# Design review: a minibinder against a CdiI immunity protein

The starting design was a 75-residue helical minibinder that laid its first and third helices against a largely helical surface of the CdiI immunity protein domain-containing protein from Actinokineospora globicatena.

Target sequence, possibly a single domain of the protein: MSAADDLDTDLGLVRDFLVEHYRDEPSDDRAATRALDRFNENPPRTARIALAFRRVIDAELPEGDLQRLAFSCTGRDLLTDDDARAYLEHVFEANLFDLAIDDIED

Starting design: MPFKKEVKELLKKSKKYIKNPEKYPDTVDELIEASNELIKALEPIADRSKTARRIIRKLRVLRYLIEGIKEELEQ

Structure prediction before any mutation:
């Protein structure tokens, strides 16, 4: 078992998530809202995708690979691997930690 | 919605762990226990509160993620 096999799985999960929610939705806020609604029923799957994001963000990929993945899956104007990494961190944090608790009262 | 402060505190602590888990190895059991307690406390009102349902779902995601990270570090 190699780390490369696990990384390919993680890359696929990140790609599928981005294509499903971000490629045809130019608003990051709306994409994140839609993604949260889709995964509300399946916390283990959502957590696995979040783990995949963390691993991909930290991975040592060949130069340009992260930029190409993020740009091809989202259409965002990302010019470098560093831009792509920052954008993926934004996506990860928006989907995982964004709760509008102050805006919602029972 | 009850427990708003407790949820905010748990989210903040969970974020710290998830972003740098090697620095906070002793907090994992506390985070998991706190998540479980808040889920139990919110479940009775979940059918009547969209906010409670959203929080429960987020807590379950965070718990699974924290457990996954812990397992990686122990290997």
């Amino acid at each position: 078992m190699s780390a490369a096999d696990d990384l390919d799985t993680d890359l696929g999960l990140v790609r599928d998530f981005l294509v499903e929610h971000y490629r045809d939705e130019p608003s990051d806020d709306r994409a994140a809202t839609r993604a949260l609604d889709r995964f509300n029923e399946n916390p283990p799957r959502t957590a696995r995708i979040a783990l995949a994001f963390r691993r991909v963000i930290d991975a040592e990929l060949p130069e340009g690979d992260l930029q190409r993945l993020a740009f091809s899956c989202t259409g965002r104007d990302l010019l470098t691997d560093d831009d792509a990494r920052a954008y993926l961190e934004h996506v990860f944090e928006a989907n995982l930690f964004d709760l509008a608790i102050d805006d919602i009262e029972d | 919605m009850p427990f708003k402060k407790e949820v905010k505190e748990l989210l903040k602590k969970s974020k710290k762990y998830i972003k740098n888990p090697e620095k906070y190895p002793d907090t994992v059991d506390e985070l998991i226990e706190a998540s479980n307690e808040l889920i139990k406390a919110l479940e009775p009102i979940a059918d009547r509160s969209k906010t409670a349902r959203r929080i429960i779902r987020k807590l379950r995601v965070l718990r699974y993620l924290i457990e996954g990270i812990k397992e990686e570090l122990e290997q």

Along binder helix 1, K4, K8 and L11 rested against target I101, while K15 and I18 met target F97. Binder K8 and K19 formed salt bridges with target D102 and E93, respectively. Helix 3 ran from target I104 past L96, P43 and L51 to R54 and R55. All structures and binding effects described here are model predictions, and experiments might show something different.

## 1. R to F at position 54

Mutating R to F at position 54, in binder helix 3, was predicted to strengthen binding. The arginine had no steady partner on the target, whereas the phenylalanine settled against target L36, L99 and I104. These aliphatic side chains probably suited an aromatic ring better than a charged group that is costly to bury. This variant became the current lead.

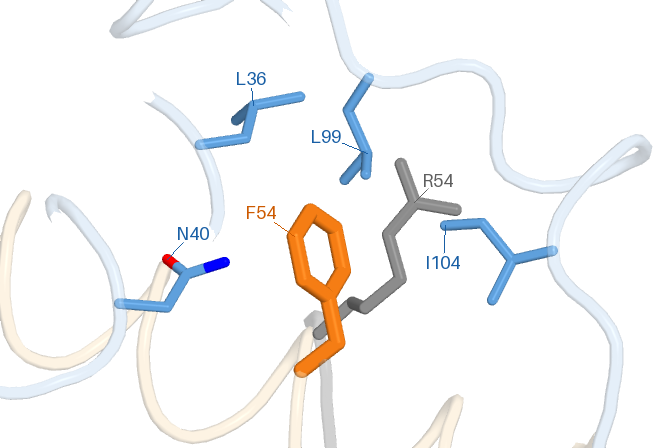
R to F at binder position 54, with the old side chain in gray, the new one in orange, and target L36, N40, L99 and I104 in blue. In every panel, a dashed line is a polar contact in that particular model; the description keeps to bonds found in a majority of the models.

## 2. Y to E at position 64

Predicted binding was reduced by Y to E at position 64, in helix 3. The tyrosine had lain against target P43 and P44, and the glutamate touched A47 instead. Aromatic rings stack well on prolines, so losing that pairing likely explained the result. Y64 stayed.

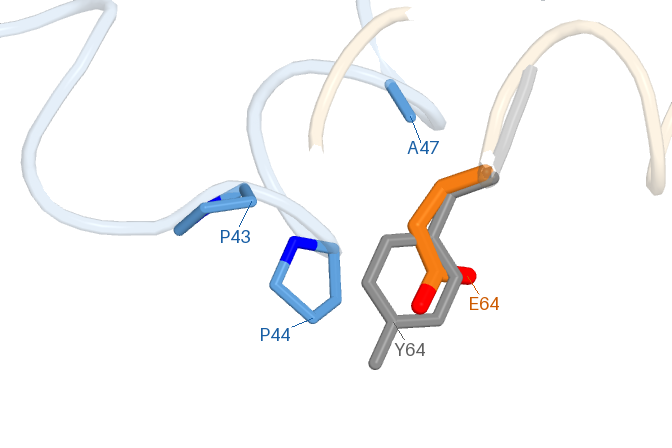
Y to E at binder position 64, beside target P43, P44 and A47.

## 3. L to I at position 62

The mutation L to I at position 62, in helix 3, gave a predicted loss. In the current lead, leucine only grazed target L96 and F97, while isoleucine leaned on F97. The contacts did not explain the loss, though a beta-branched residue is generally less suited to a helix. Leucine was retained.

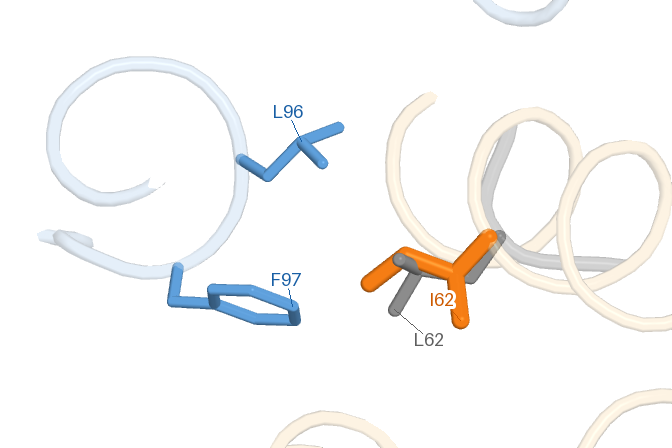
L to I at binder position 62, with target L96 and F97.

## 4. V to A at position 7

In helix 1, V to A at position 7 was predicted to weaken binding. Valine had reached target I101, but the shorter alanine made no lasting contact. Binder F54 picked up I101, and binder K19 stopped resting against target E93. Thinner hydrophobic cover over I101 was a plausible cause, and the mutation was dropped.

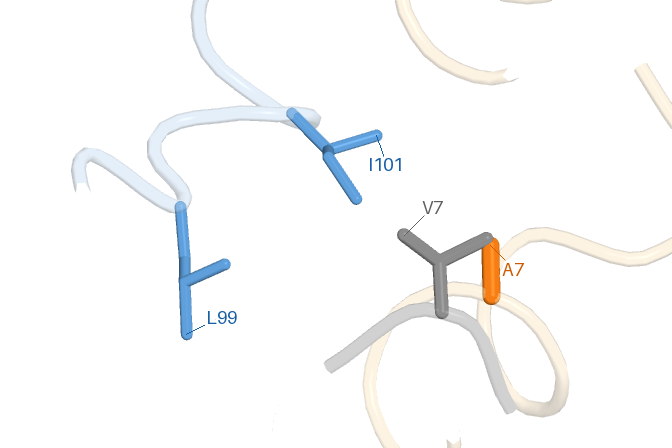
V to A at binder position 7, near target L99 and I101.

## 5. P to L at position 21

A large predicted loss followed P to L at position 21, in the loop after helix 1. Proline had sat against target R54, and leucine found no stable partner. Binder I69 and E72 also lost hold of that arginine, although binder K58 gained target L99. The rigid proline may have shaped the loop so that target R54 stayed within reach of helix 3. It was kept.

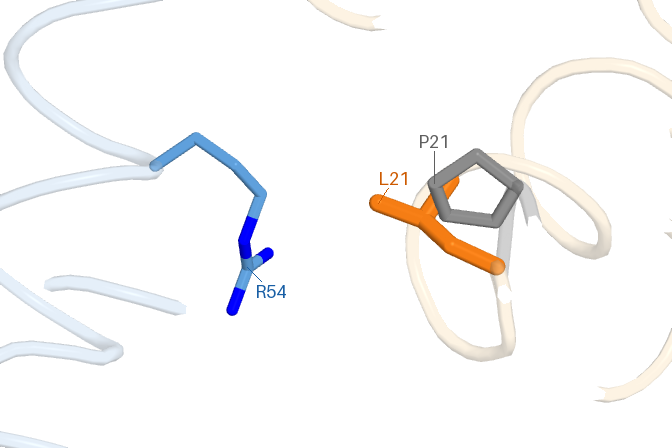
P to L at binder position 21, next to target R54.

## 6. L to Q at position 65

Predicted binding was sharply reduced by L to Q at position 65, in helix 3. Leucine had nestled against target A50 and L51. The variant could not be placed reliably on the target, so its contacts were unknown, but a polar amide would presumably be a poor match for this nonpolar patch. The current lead stood.

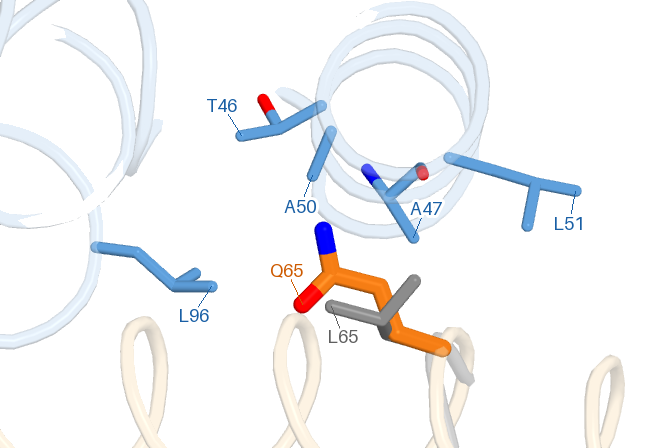
L to Q at binder position 65, overlaid on the earlier design's pose, with target T46, A47, A50, L51 and L96.

## 7. L to M at position 65

Changing L to M at position 65 was predicted to weaken binding greatly. Methionine kept target A50, gave up L51 and reached A47, F92 and L96. Nearby, binder V61 lost target A47, and binder I69 shifted from target R54 to L51. Hydrophobicity alone was apparently insufficient, with leucine's branched shape perhaps fitting better among its neighbors. Methionine was not adopted.

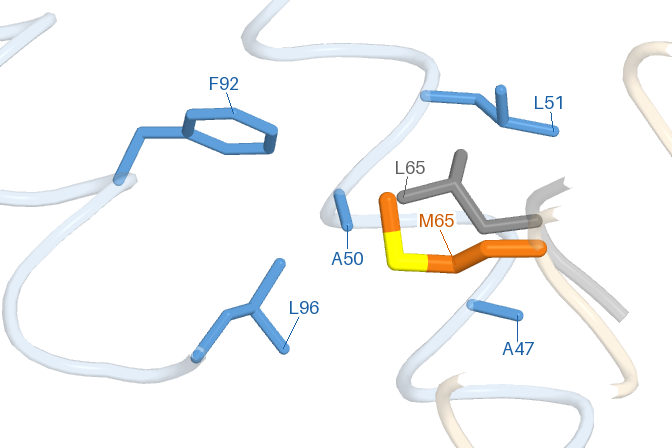
L to M at binder position 65, among target A47, A50, L51, F92 and L96.

## 8. K to Y at position 8

With K to Y at position 8, in helix 1, predicted binding was essentially unchanged. Both side chains touched target I101, but tyrosine traded the salt bridge with D102 for a hydrogen bond to the L99 backbone. Binder Y64 also gained target A47. These changes may have roughly cancelled, and K8 remained.

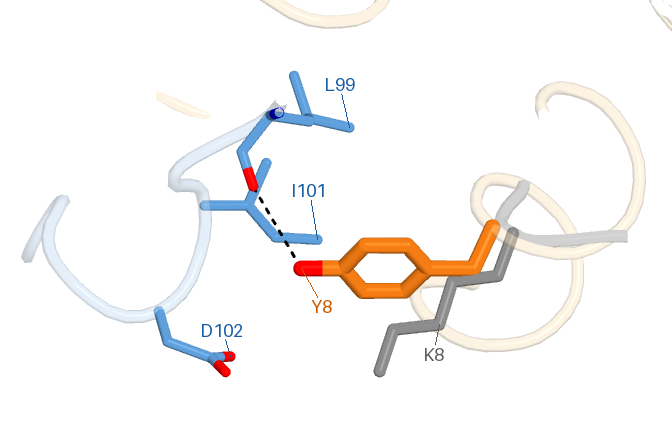
K to Y at binder position 8, with target L99, I101 and D102.

## 9. E to H at position 72

Near the end of helix 3, E to H at position 72 produced a large predicted loss. Glutamate had formed salt bridges with target R54 and R55, whereas the mostly neutral histidine merely lay against R55. Elsewhere, binder K8 lost its bridge to target D102, and binder K58 its hydrogen bond to target N95. New contacts from binder Y64 and L65 apparently could not offset the missing polar interactions. The variant was set aside.

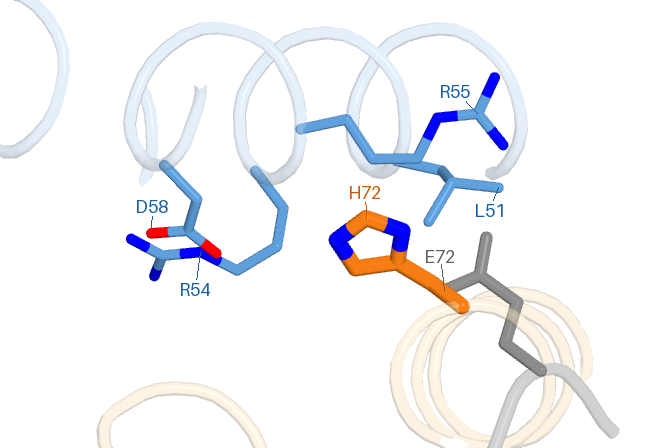
E to H at binder position 72, facing target L51, R54, R55 and D58.

## 10. P to Q at position 21

The loop mutation P to Q at position 21 was predicted to weaken binding severely. No dependable binding arrangement emerged, so the fate of the contact with target R54 was unclear. Since both a nonpolar and a polar replacement fared badly, proline's ring and backbone constraint were probably what mattered. P21 stayed.

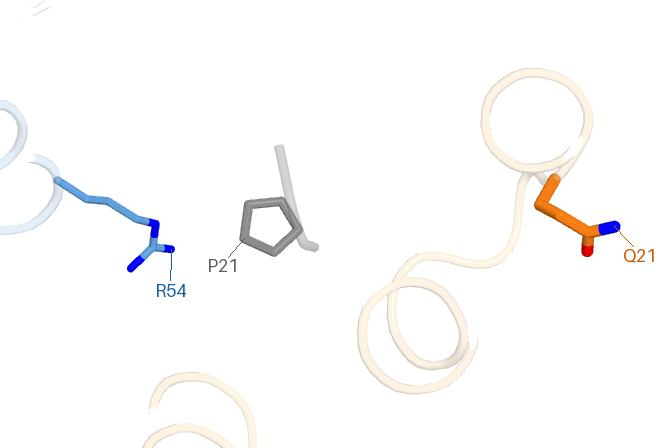
P to Q at binder position 21, superimposed on the earlier design's pose, with target R54.

## 11. E to Q at position 72

Predicted binding was reduced by E to Q at position 72. Glutamine still touched target R55, but the salt bridges to R54 and R55 were gone. Because glutamine is nearly the same size as glutamate, this result pointed to the negative charge as the useful feature, consistent with the histidine variant. The current lead kept E72.

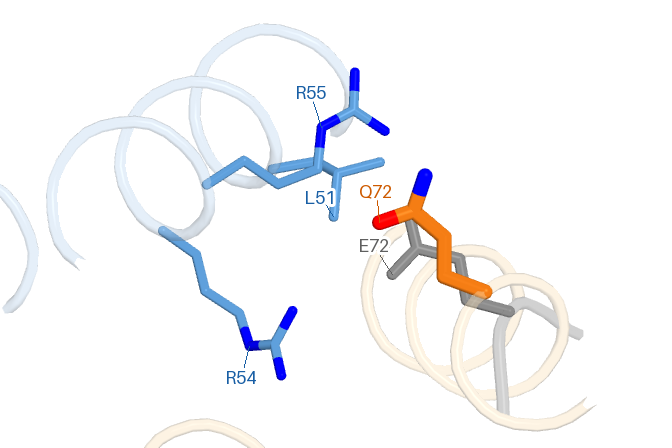
E to Q at binder position 72, alongside target L51, R54 and R55.

## 12. G to L at position 68

The mutation G to L at position 68, in helix 3, brought a predicted gain. Glycine had made no persistent contact, while leucine reached target A47 and L51. It likely filled open space beside the hydrophobic patch under binder L65, and it may also have steadied the helix. This variant, carrying F54 and L68, became the current lead.

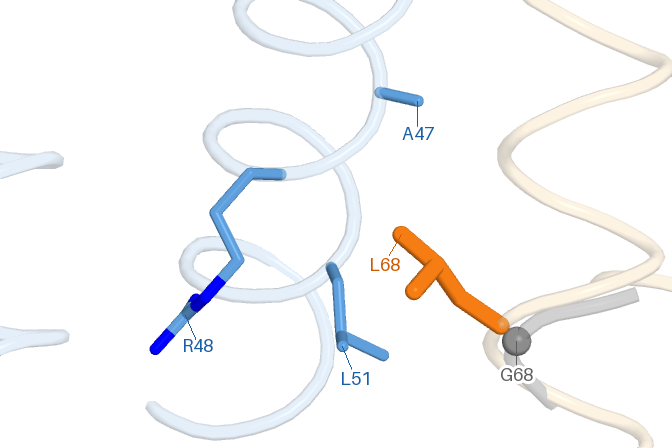
G to L at binder position 68, with target A47, R48 and L51.

## 13. L to F at position 65

Changing L to F at position 65 was predicted to weaken binding. The ring preserved leucine's contacts with target A50 and L51 and added A47, F92 and L96. As with methionine, a wider reach did not help, which suggested that this site was selective for shape. L65 was retained.

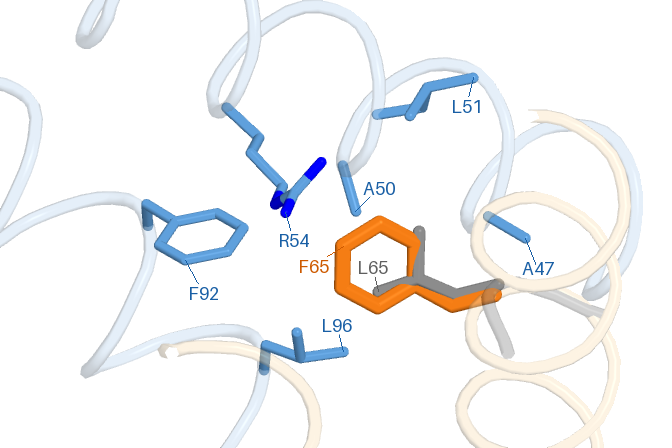
L to F at binder position 65, amid target A47, A50, L51, R54, F92 and L96.

## 14. K to H at position 58

Predicted binding was improved by K to H at position 58, in helix 3. Lysine had touched target L96 and hydrogen-bonded to the N95 backbone. Histidine bonded to the L96 backbone instead and lay against both L96 and L99. A compact, largely uncharged ring may have suited these leucines better while still satisfying a backbone polar group. H58 joined F54 and L68 in the current lead.

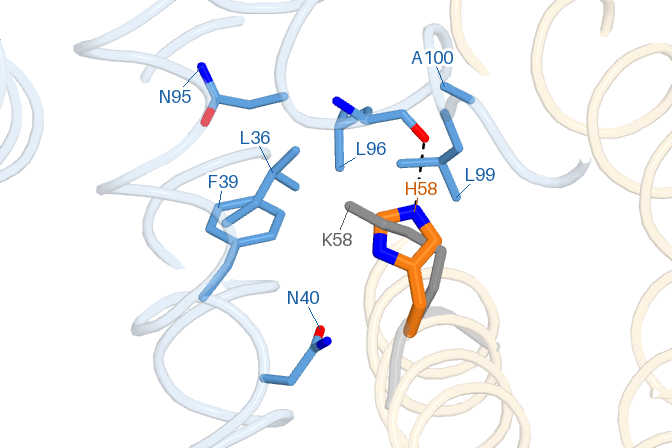
K to H at binder position 58, with nearby target residues including N95, L96 and L99.

## 15. V to Y at position 61

In helix 3, V to Y at position 61 led to a large predicted loss. Tyrosine kept valine's contacts with target P43, T46 and A47, and also touched L96 and hydrogen-bonded to its backbone. Helix 1 contacts changed too: binder K4 moved from target I101 to I104, binder L11 replaced V7 on I101, and binder K15 lost its salt bridge with target E93. The bulky ring may have altered how the whole binder sat. Valine stayed.

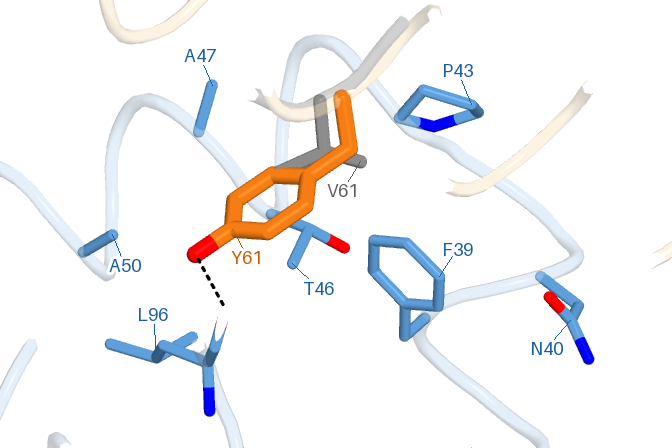
V to Y at binder position 61, with target residues including P43, T46, A47 and L96.

## 16. L to I at position 11

Mutating L to I at position 11, in helix 1, left predicted binding about the same. Leucine had touched target L99, and isoleucine met both F97 and L99. Either isomer seemed adequate for this hydrophobic surface, so the current lead kept L11.

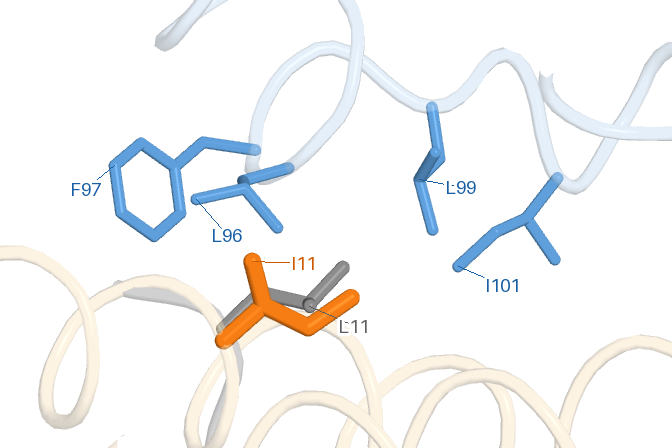
L to I at binder position 11, near target L96, F97, L99 and I101.

## The resulting design and the target's preferences

The best design combined R to F at position 54, K to H at position 58 and G to L at position 68. Its predicted binding was greatly improved over the start, and its interface was modelled with confidence.

Final design: MPFKKEVKELLKKSKKYIKNPEKYPDTVDELIEASNELIKALEPIADRSKTARFIIRHLRVLRYLIELIKEELEQ

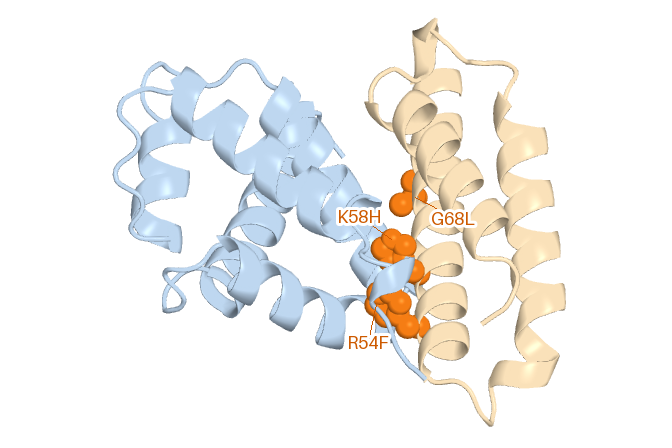
The whole final complex, with the target in pale blue, the binder in pale orange, and side chains that differ from the start as orange spheres.

The predictions favored closely fitted hydrophobic side chains along binder helix 3: phenylalanine at 54 for target L36, L99 and I104, a small residue such as valine at 61, tyrosine at 64 for the target's prolines, and leucines at 62, 65 and 68. They also favored histidine at 58, bonded to the target backbone, with proline at 21 against target R54 and a negative charge at 72 for target R54 and R55. On helix 1, valine at 7 was preferred to alanine, while positions 8 and 11 each tolerated the one replacement tried.

The changes to avoid, by these predictions, were replacing binder P21, neutralizing E72, putting glutamate at 64 or glutamine at 65, and introducing longer or bulkier side chains at 61 or 65. Added hydrophobic surface helped at 54 and 68, where the binder had lacked steady contact, but enlarging the already seated V61 and L65 reduced predicted binding.